# Nanobody changes against a peptidase inhibitor family I36 protein

The target is a peptidase inhibitor family I36 protein from Pseudonocardiaceae, possibly a single domain of it.

Target sequence: MRKNVMRALTAAGTAIAAIGLSMTPADAATGWDRCPNTYFCLFSGANGQGTIAYFHVGSPNLAGQGIDNAATSFWNRTVDNAFSLCDGYNGLEPHLTSVFFGAKGNLDPSVDNRASSVVQGPFNCHY

Starting nanobody, numbered sequentially along the chain: QVQLVESGGGSVQAGGSLRLSCVASGDTGGDFTMGWFRQAPGKEREGVAALAFIRGKPYYADSVKGRFTVSLDNAKNTVYLQMNSLKPEDTALYYCAAIILVETSPDQYQQKEYWGQGTQVTVSA

Backbone model:
């Protein structure tokens, strides 16, 4: 199992011109496609837009990925994991929502822009 | 819009069994997840079990693993919670919840959460 590695990636929304041949420029991944296979991803914009953060296991503080109180969409590309979005840091309650493997979409408005941490497991925010 | 209705709660002696049912009706769409939560007096609501319809994978809280089983009857749009070896600490109001992903345009989805009104489970020593 991979160790917990918290990473924030900036959106890579630009096509990079590959000059020198008559070939088309190399394209950068945009939107949803920035979410690596087997990872859980959060996005600061709707529909996979904006700042991306992705996790193998979670993050005790989403400010470290630049997405604290800003998560708006998600894609859980893990094989069989679920994740808790928690309002507090370090998995602290209230529990906002759970995102199960394969799930992709925009957060319910009642929990949009609120998550401060992510914990592996669907029921694992604590008090 | 989805409506969830729980049933099957009641009183039972420790060591006994109960089966809760949650019937989903309305526009459930294609893929959704249903789960059970519970809240005891003076405590925070906690997750108990969930079943992700896409892959049918069950999830359980550690406190109920081995004792509770979640299952689905697709024909009846009903999720069940079989509760065996019940303990007094299982006493709570049990809620059914559904998380639905509604496709709003090609490859774009909106999460919606729905909750039932709850069914009481009381386990006496």
């Amino acid at each position: 199992m991979r160790k917990n590695v918290m990473r924030a990636l900036t959106a890579a929304g630009t096509a990079i011109a590959a000059i020198g041949l008559s070939m088309t420029p190399a394209d950068a991944a945009t939107g949803w496609d920035r979410c690596p296979n087997t990872y859980f991803c959060l996005f600061s914009g709707a529909n996979g837009q904006g700042t991306i953060a992705y996790f193998h296991v979670g993050s005790p503080n989403l400010a470290g990925q630049g997405i604290d109180n800003a998560a708006t969409s998600f894609w859980n590309r893990t094989v069989d994991n679920a994740f808790s979005l928690c309002d507090g840091y370090n998995g602290l309650e209230p529990h906002l929502t759970s995102v199960f493997f394969g799930a992709k979409g925009n957060l319910d408005p009642s929990v949009d822009n609120r998550a401060s941490s992510v914990v592996q497991g669907p029921f694992n925010c604590h008090y | 819009q989805v409506q969830l209705v729980e049933s099957g709660g009641g009183s039972v002696q420790a060591g006994g069994s109960l089966r809760l049912s949650c019937v989903a009706s309305g526009d459930t769409g294609g893929d959704f997840t249903m789960g059970w939560f519970r809240q005891a007096p003076g405590k925070e609501r906690e997750g108990v079990a969930a079943l992700a319809f896409i892959r049918g994978k069950p999830y359980y809280a550690d406190s109920v693993k081995g004792r509770f089983t979640v299952s689905l009857d697709n024909a009846k749009n009903t999720v069940y919670l079989q509760m065996n070896s019940l303990k007094p600490e299982d006493t709570a109001l049990y809620y059914c919840a559904a998380i639905i992903l509604v496709e709003t345009s090609p490859d774009q989805y909106q999460q919606k959460e729905y909750w039932g009104q709850g069914t009481q489970v009381t386990v006496s020593a």

Every structure and every effect on binding described here is computed, not measured.

## CDR2 and the edges of the interface

Candidate 1 changes R to K at position 55 and Y to N at position 59. The binder's R55 and Y59 hydrogen-bond to the target backbone at V79 and D80, respectively. Both touch the target's F101, and Y59 also lies against A82, F100 and P122. Is predicted binding preserved?

Result: No, it is reduced, and the start remains the working design. K55 finds no lasting partner, N59 keeps only the target's P122, and the binder's K57 loses several contacts. The slimmer side chains probably cover this patch less well, though their effects cannot be separated.

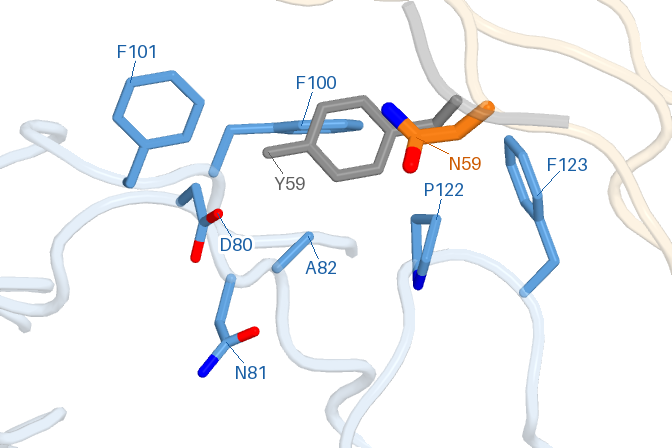
Y to N at position 59 near the target's D80, F100, F101 and P122, with the old side chain gray, the new one orange and target residues blue. Throughout, dashed lines are the polar contacts of just the one model drawn; the text goes by what most predictions agree on, which may be fewer bonds.

Candidate 2 changes Y to A at position 59 and D to E at position 107, in CDR3. Y59 spans the patch just described, and D107 forms a salt bridge with the target's K104. How does this pair affect modelled binding?

Result: It erodes it severely. A59 reaches only the target's P122, while E107, despite keeping the charge, loses the salt bridge and merely grazes W32. The binder's K57 and Q108 also lose hydrogen bonds, so the damage may be spread across both loops.

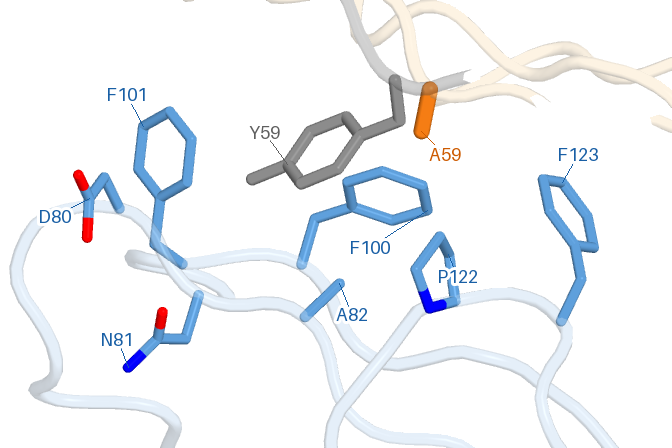
Y to A at position 59, with the target's D80, F100, F101 and P122.

Candidate 3 changes A to L at position 50, where the small alanine sits against the target's F100 and F123. Could this boost predicted affinity?

Result: No, it likely reduces it. L50 touches the same rings, but the binder's K57 no longer rests on the target's D80, and Q108 loses its hydrogen bond to the target's N47. Leucine suits aromatic neighbors chemically, so its bulk is the probable problem.

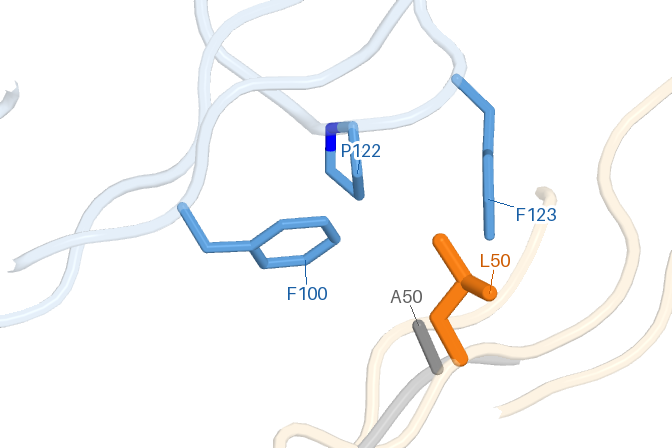
A to L at position 50, with the target's F100, P122 and F123.

Candidate 4 changes R to H at position 55 and Q to F at position 108. R55 contacts the target's V79 and F101, and Q108 hydrogen-bonds to its N47. Does computed binding survive the pair?

Result: No, it falls sharply. H55 still touches the target's F101 and now bonds to that residue's backbone instead of V79's. F108 rests on N47 without a hydrogen bond. A nonpolar ring may suit that polar site poorly, but either change could be responsible.

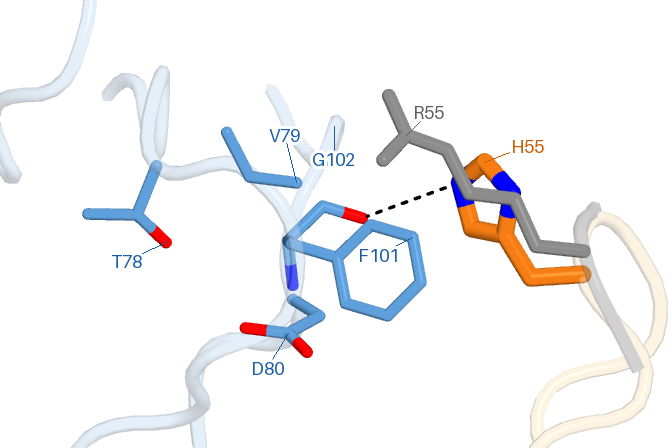
R to H at position 55, with the target's V79, D80 and F101.

## The target's strands and their surroundings

Candidate 5 changes I to Q at position 99. This CDR3 isoleucine only brushes the target's T97, S98 and F100. What happens to predicted binding?

Result: It improves, and this becomes the working design. Q99 hydrogen-bonds to the target's T97 and the backbone of S98, while the binder's Q108 switches its hydrogen bond from the target's N47 to W32. The glutamine amide probably helps by satisfying polar groups on the strand that isoleucine cannot.

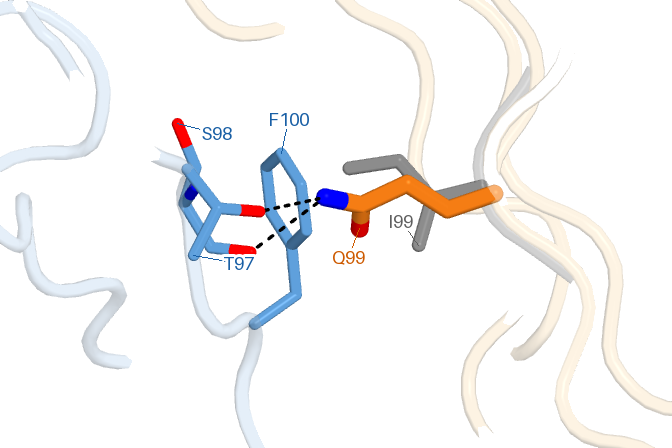
I to Q at position 99, with the target's T97, S98 and F100.

Candidate 6 changes T to S at position 33, a CDR1 residue resting on the target's F100. Could this strengthen modelled binding?

Result: No, it likely stays level, and the change is not kept. S33 still meets F100. The binder's F53 gains contact with the target's A103, while R55 and Y59 slip off the target's F101, so gains and losses may offset each other.

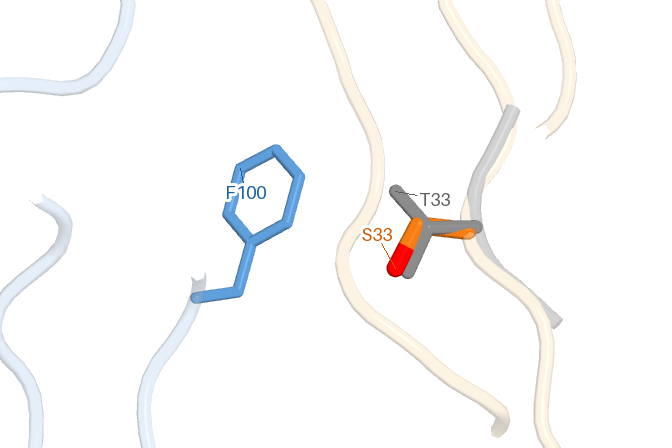
T to S at position 33, with the target's F100.

Candidate 7 changes R to V at position 55 and Q to Y at position 111. In the working design, R55 leans on the target's F101. Q111 touches the target's F74 and L107 and hydrogen-bonds to the backbone at N106 and D108. Is binding expected to hold?

Result: No, predicted binding drops steeply, and the binder shifts on the target. V55 keeps F101. Y111 keeps F74 and makes backbone bonds but leaves L107, and the binder's L101 comes off the target's F74. The large ring may force this rearrangement, although it is not tested alone.

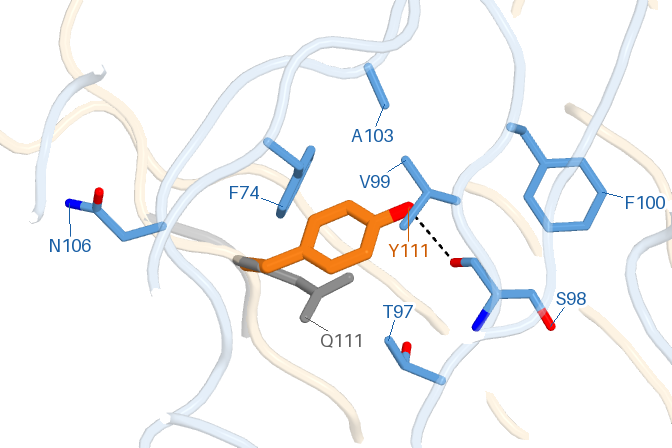
Q to Y at position 111, with the target's F74, T97, S98 and N106.

Candidate 8 changes I to L at position 54 and D to G at position 107. I54 has no stable target contact, and D107 pairs with the target's K104. What is the computed effect on binding?

Result: It leaves binding about as it is, and neither change is kept. L54 also stays clear of the target, and G107 only skims W32 and K104. The salt bridge seems dispensable, perhaps because water competes well for charges at an interface's edge.

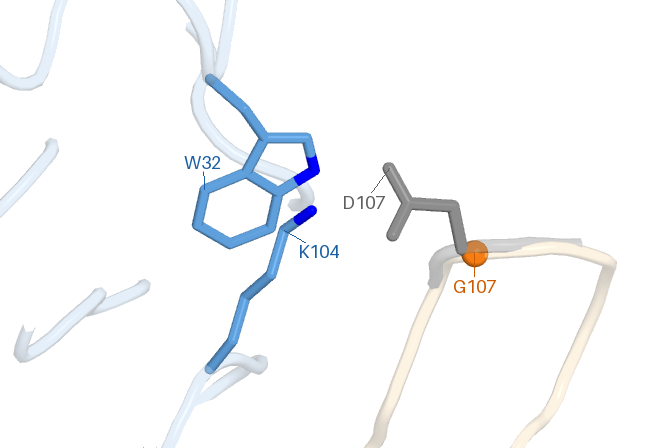
D to G at position 107, with the target's W32 and K104.

Candidate 9 changes R to W at position 55 and K to N at position 57. Both old residues touch the target's F101, and K57 bonds to the backbone of D80. Could the pair raise predicted affinity?

Result: No, it likely lowers it. W55 hardly reaches F101, and N57 has no persistent contact. Long, flexible, positive side chains may suit this loop around an aspartate better than a rigid ring and a short amide do.

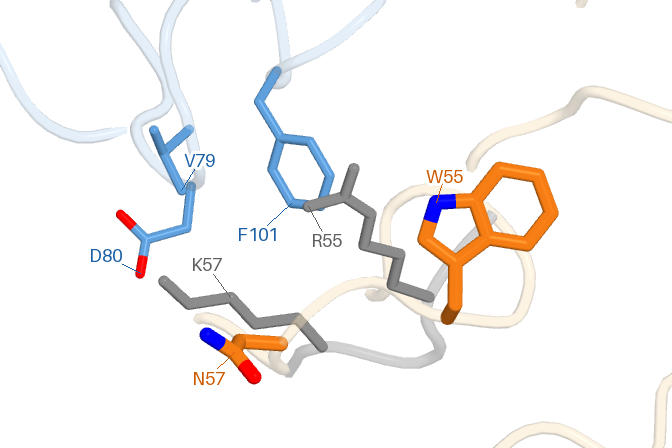
R to W at position 55 and K to N at position 57, with the target's V79, D80 and F101.

Candidate 10 changes Q to I at position 108. Q108 hydrogen-bonds to the target's W32 and lies against N47. Is modelled binding maintained?

Result: No, it is reduced. I108 keeps the N47 contact but has no side-chain group for hydrogen bonding, and the binder's Y109 loses touch with the target's K104. Together with the phenylalanine in candidate 4, this suggests that the site prefers a polar residue.

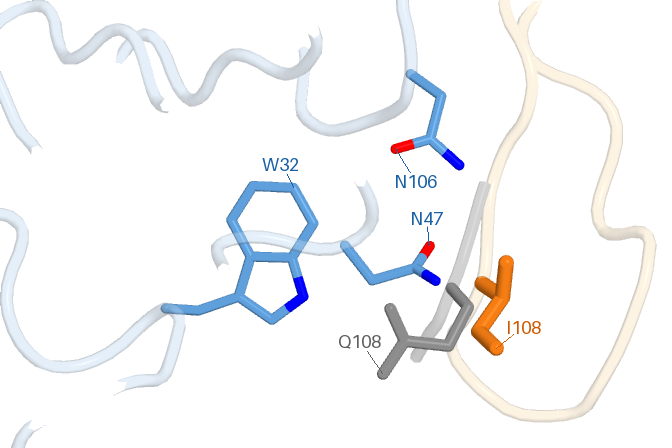
Q to I at position 108, with the target's W32, N47 and N106.

## The aromatic patch and the backbone around N106

Candidate 11 changes Y to P at position 59, where tyrosine covers the target's A82, F100, F101 and P122. How does predicted binding respond?

Result: It stays roughly the same, and the working design stands. The binder settles differently, with P59 on the target's P122 and F123. Its I54 now meets the target's N81 and F100, and its E46 meets Y127, while R55 and K57 lose contacts. The new arrangement apparently compensates, so tyrosine is not the only workable option.

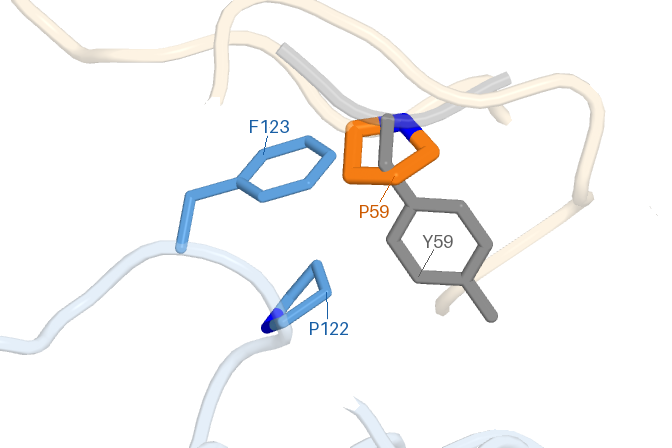
Y to P at position 59, with the old binder laid onto the new pose beside the target's P122 and F123.

Candidate 12 changes Q to E at position 110. Q110 touches the target's N106 and hydrogen-bonds to the backbone of N106 and L107. Could this improve computed binding?

Result: No, it likely weakens it. E110 contacts and hydrogen-bonds to N106, but the backbone bonds disappear, as does the binder's A50 contact with the target's F123. A negative charge near backbone carbonyls and the target's D108 is plausibly unfavorable.

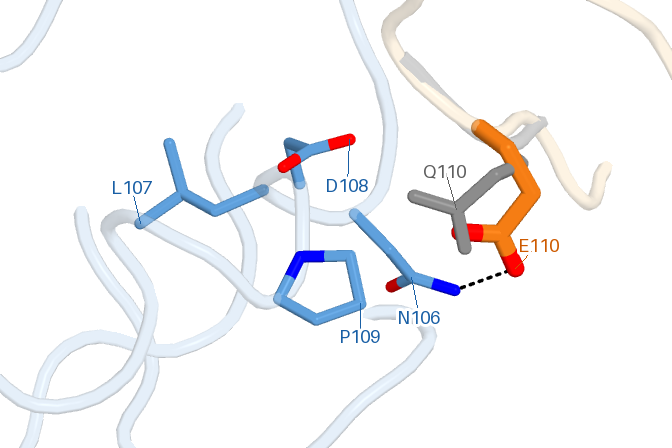
Q to E at position 110, with the target's N106, L107, D108 and P109.

Candidate 13 changes Y to L at position 59 and Q to H at position 111. Y59 lies across the aromatic patch, and Q111 contacts the target's F74, N106, L107 and D108. Is predicted binding preserved?

Result: No, it declines. L59 touches the target's F100, P122 and F123 but not A82 or F101. H111 keeps F74 and the backbone pairing with N106, yet loses L107 and D108. As in candidate 7, a ring may fit position 111 poorly, but the other change could also contribute.

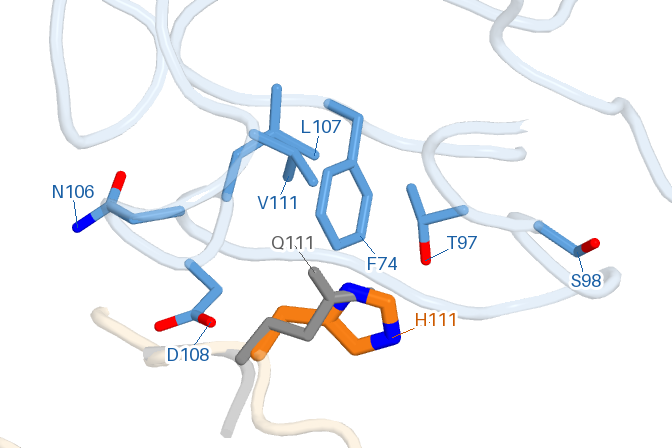
Q to H at position 111, with the target's F74, N106, L107 and D108.

Candidate 14 changes T to V at position 33 and Y to K at position 59. Both old residues touch the target's F100, and Y59 extends to A82, F101 and P122. What does this do to modelled binding?

Result: It erodes it. V33 keeps F100, and K59 keeps F100 and P122 while gaining a salt bridge and backbone hydrogen bond with the target's D80. However, the binder's K57 loses its own bond to D80 and its contact with F101. The lysines may be competing for one site, though valine's share is unknown.

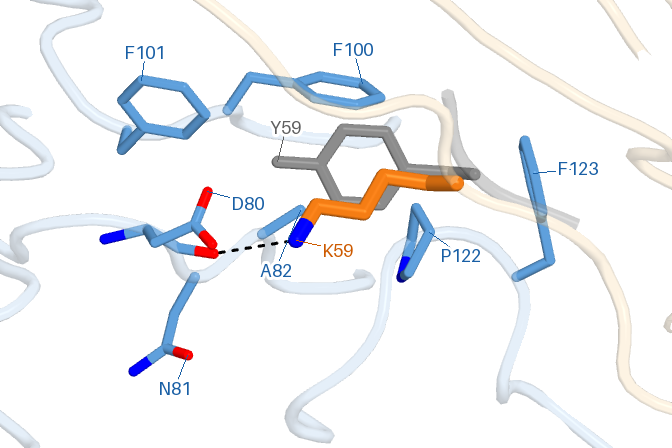
Y to K at position 59, with the target's D80, F100, F101 and P122.

Candidate 15 changes Y to F at position 109. Y109 rests on the target's K104 and pairs backbone to backbone with N106. Could this boost predicted affinity?

Result: No, it likely stays level, and tyrosine is retained. F109 makes the same contacts, suggesting that the hydroxyl adds little.

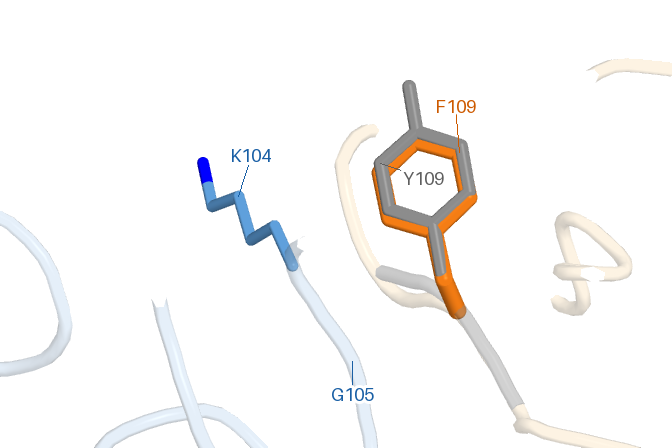
Y to F at position 109, with the target's K104 and G105.

## CDR1 and CDR3

Candidate 16 changes F to V at position 32 and Q to V at position 110. F32 has no lasting target contact, while Q110 bonds to the target backbone at N106 and L107. Is computed binding preserved?

Result: It is preserved and improved, and both changes enter the working design. V32 remains out of contact, and V110 only grazes the target's N106, L107 and D108. The binder's A52 and I54 now reach the target's F101, and Y109 gains a backbone hydrogen bond to N106. Meanwhile, the binder's D107 loses its salt bridge and Q108 its bond to the target's W32. The valines' own contacts do not explain the gain. They may let the loops settle better, but neither can be credited alone.

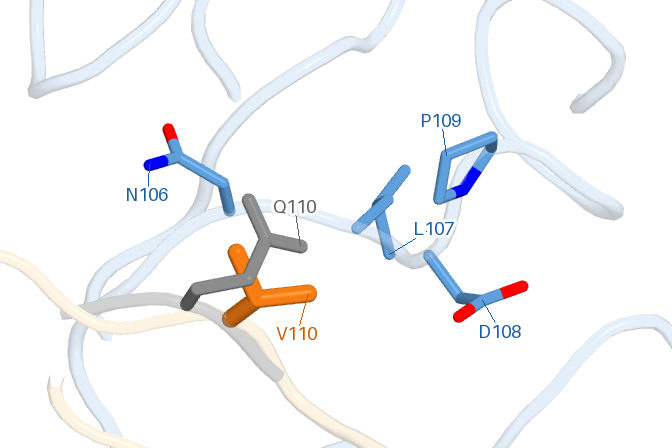
Q to V at position 110, with the target's N106, L107, D108 and P109.

Candidate 17 changes T to S at position 33, now next to V32. T33 still rests on the target's F100. How does predicted binding change in this setting?

Result: It weakens, and threonine stays. S33 still touches F100, so the contacts offer no explanation. The same change is neutral in candidate 6, suggesting that its effect depends on the surrounding residues.

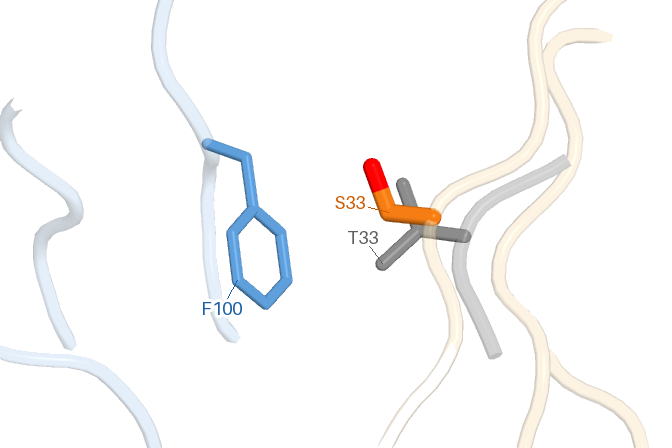
T to S at position 33, with the target's F100.

## What this target wants from a binder

The best design overall is candidate 16, predicted to bind better than the start through a confidently modelled interface. It carries F to V at position 32, I to Q at position 99 and Q to V at position 110.

Final sequence: QVQLVESGGGSVQAGGSLRLSCVASGDTGGDVTMGWFRQAPGKEREGVAALAFIRGKPYYADSVKGRFTVSLDNAKNTVYLQMNSLKPEDTALYYCAAQILVETSPDQYVQKEYWGQGTQVTVSA

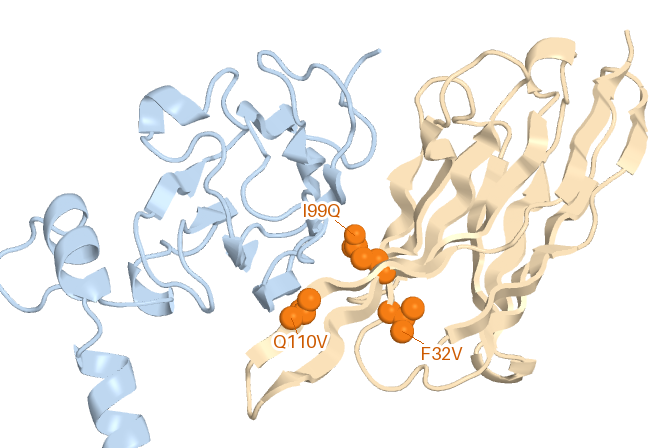
The final complex, with the target pale blue, the binder pale orange and the side chains that differ from the start as orange spheres.

Against the target's F100, F101 and F123, the predictions favor threonine at binder position 33, a small residue at 50 and tyrosine at 59, although proline there does about as well in a shifted pose. They also favor keeping the long, positive R55 and K57 by the target's V79 and D80.

Along the target's strands, the clearest predicted gain from a single change is glutamine at binder position 99, bonding to T97 and S98. The binder's Y109 and Q111 pair with the backbone of the target's N106, and 109 accepts phenylalanine too. Position 108 appears to prefer a polar side chain, the valines at 32 and 110 are favored as a pair, and the salt bridge from 107 seems optional.

The predictions argue against extra bulk at binder position 50, a nonpolar residue at 108, a negative charge at 110 and serine at 33 once the valines are present. Rings at 111 and replacements at 55 or 57 also look unfavorable, though each appears only alongside another change.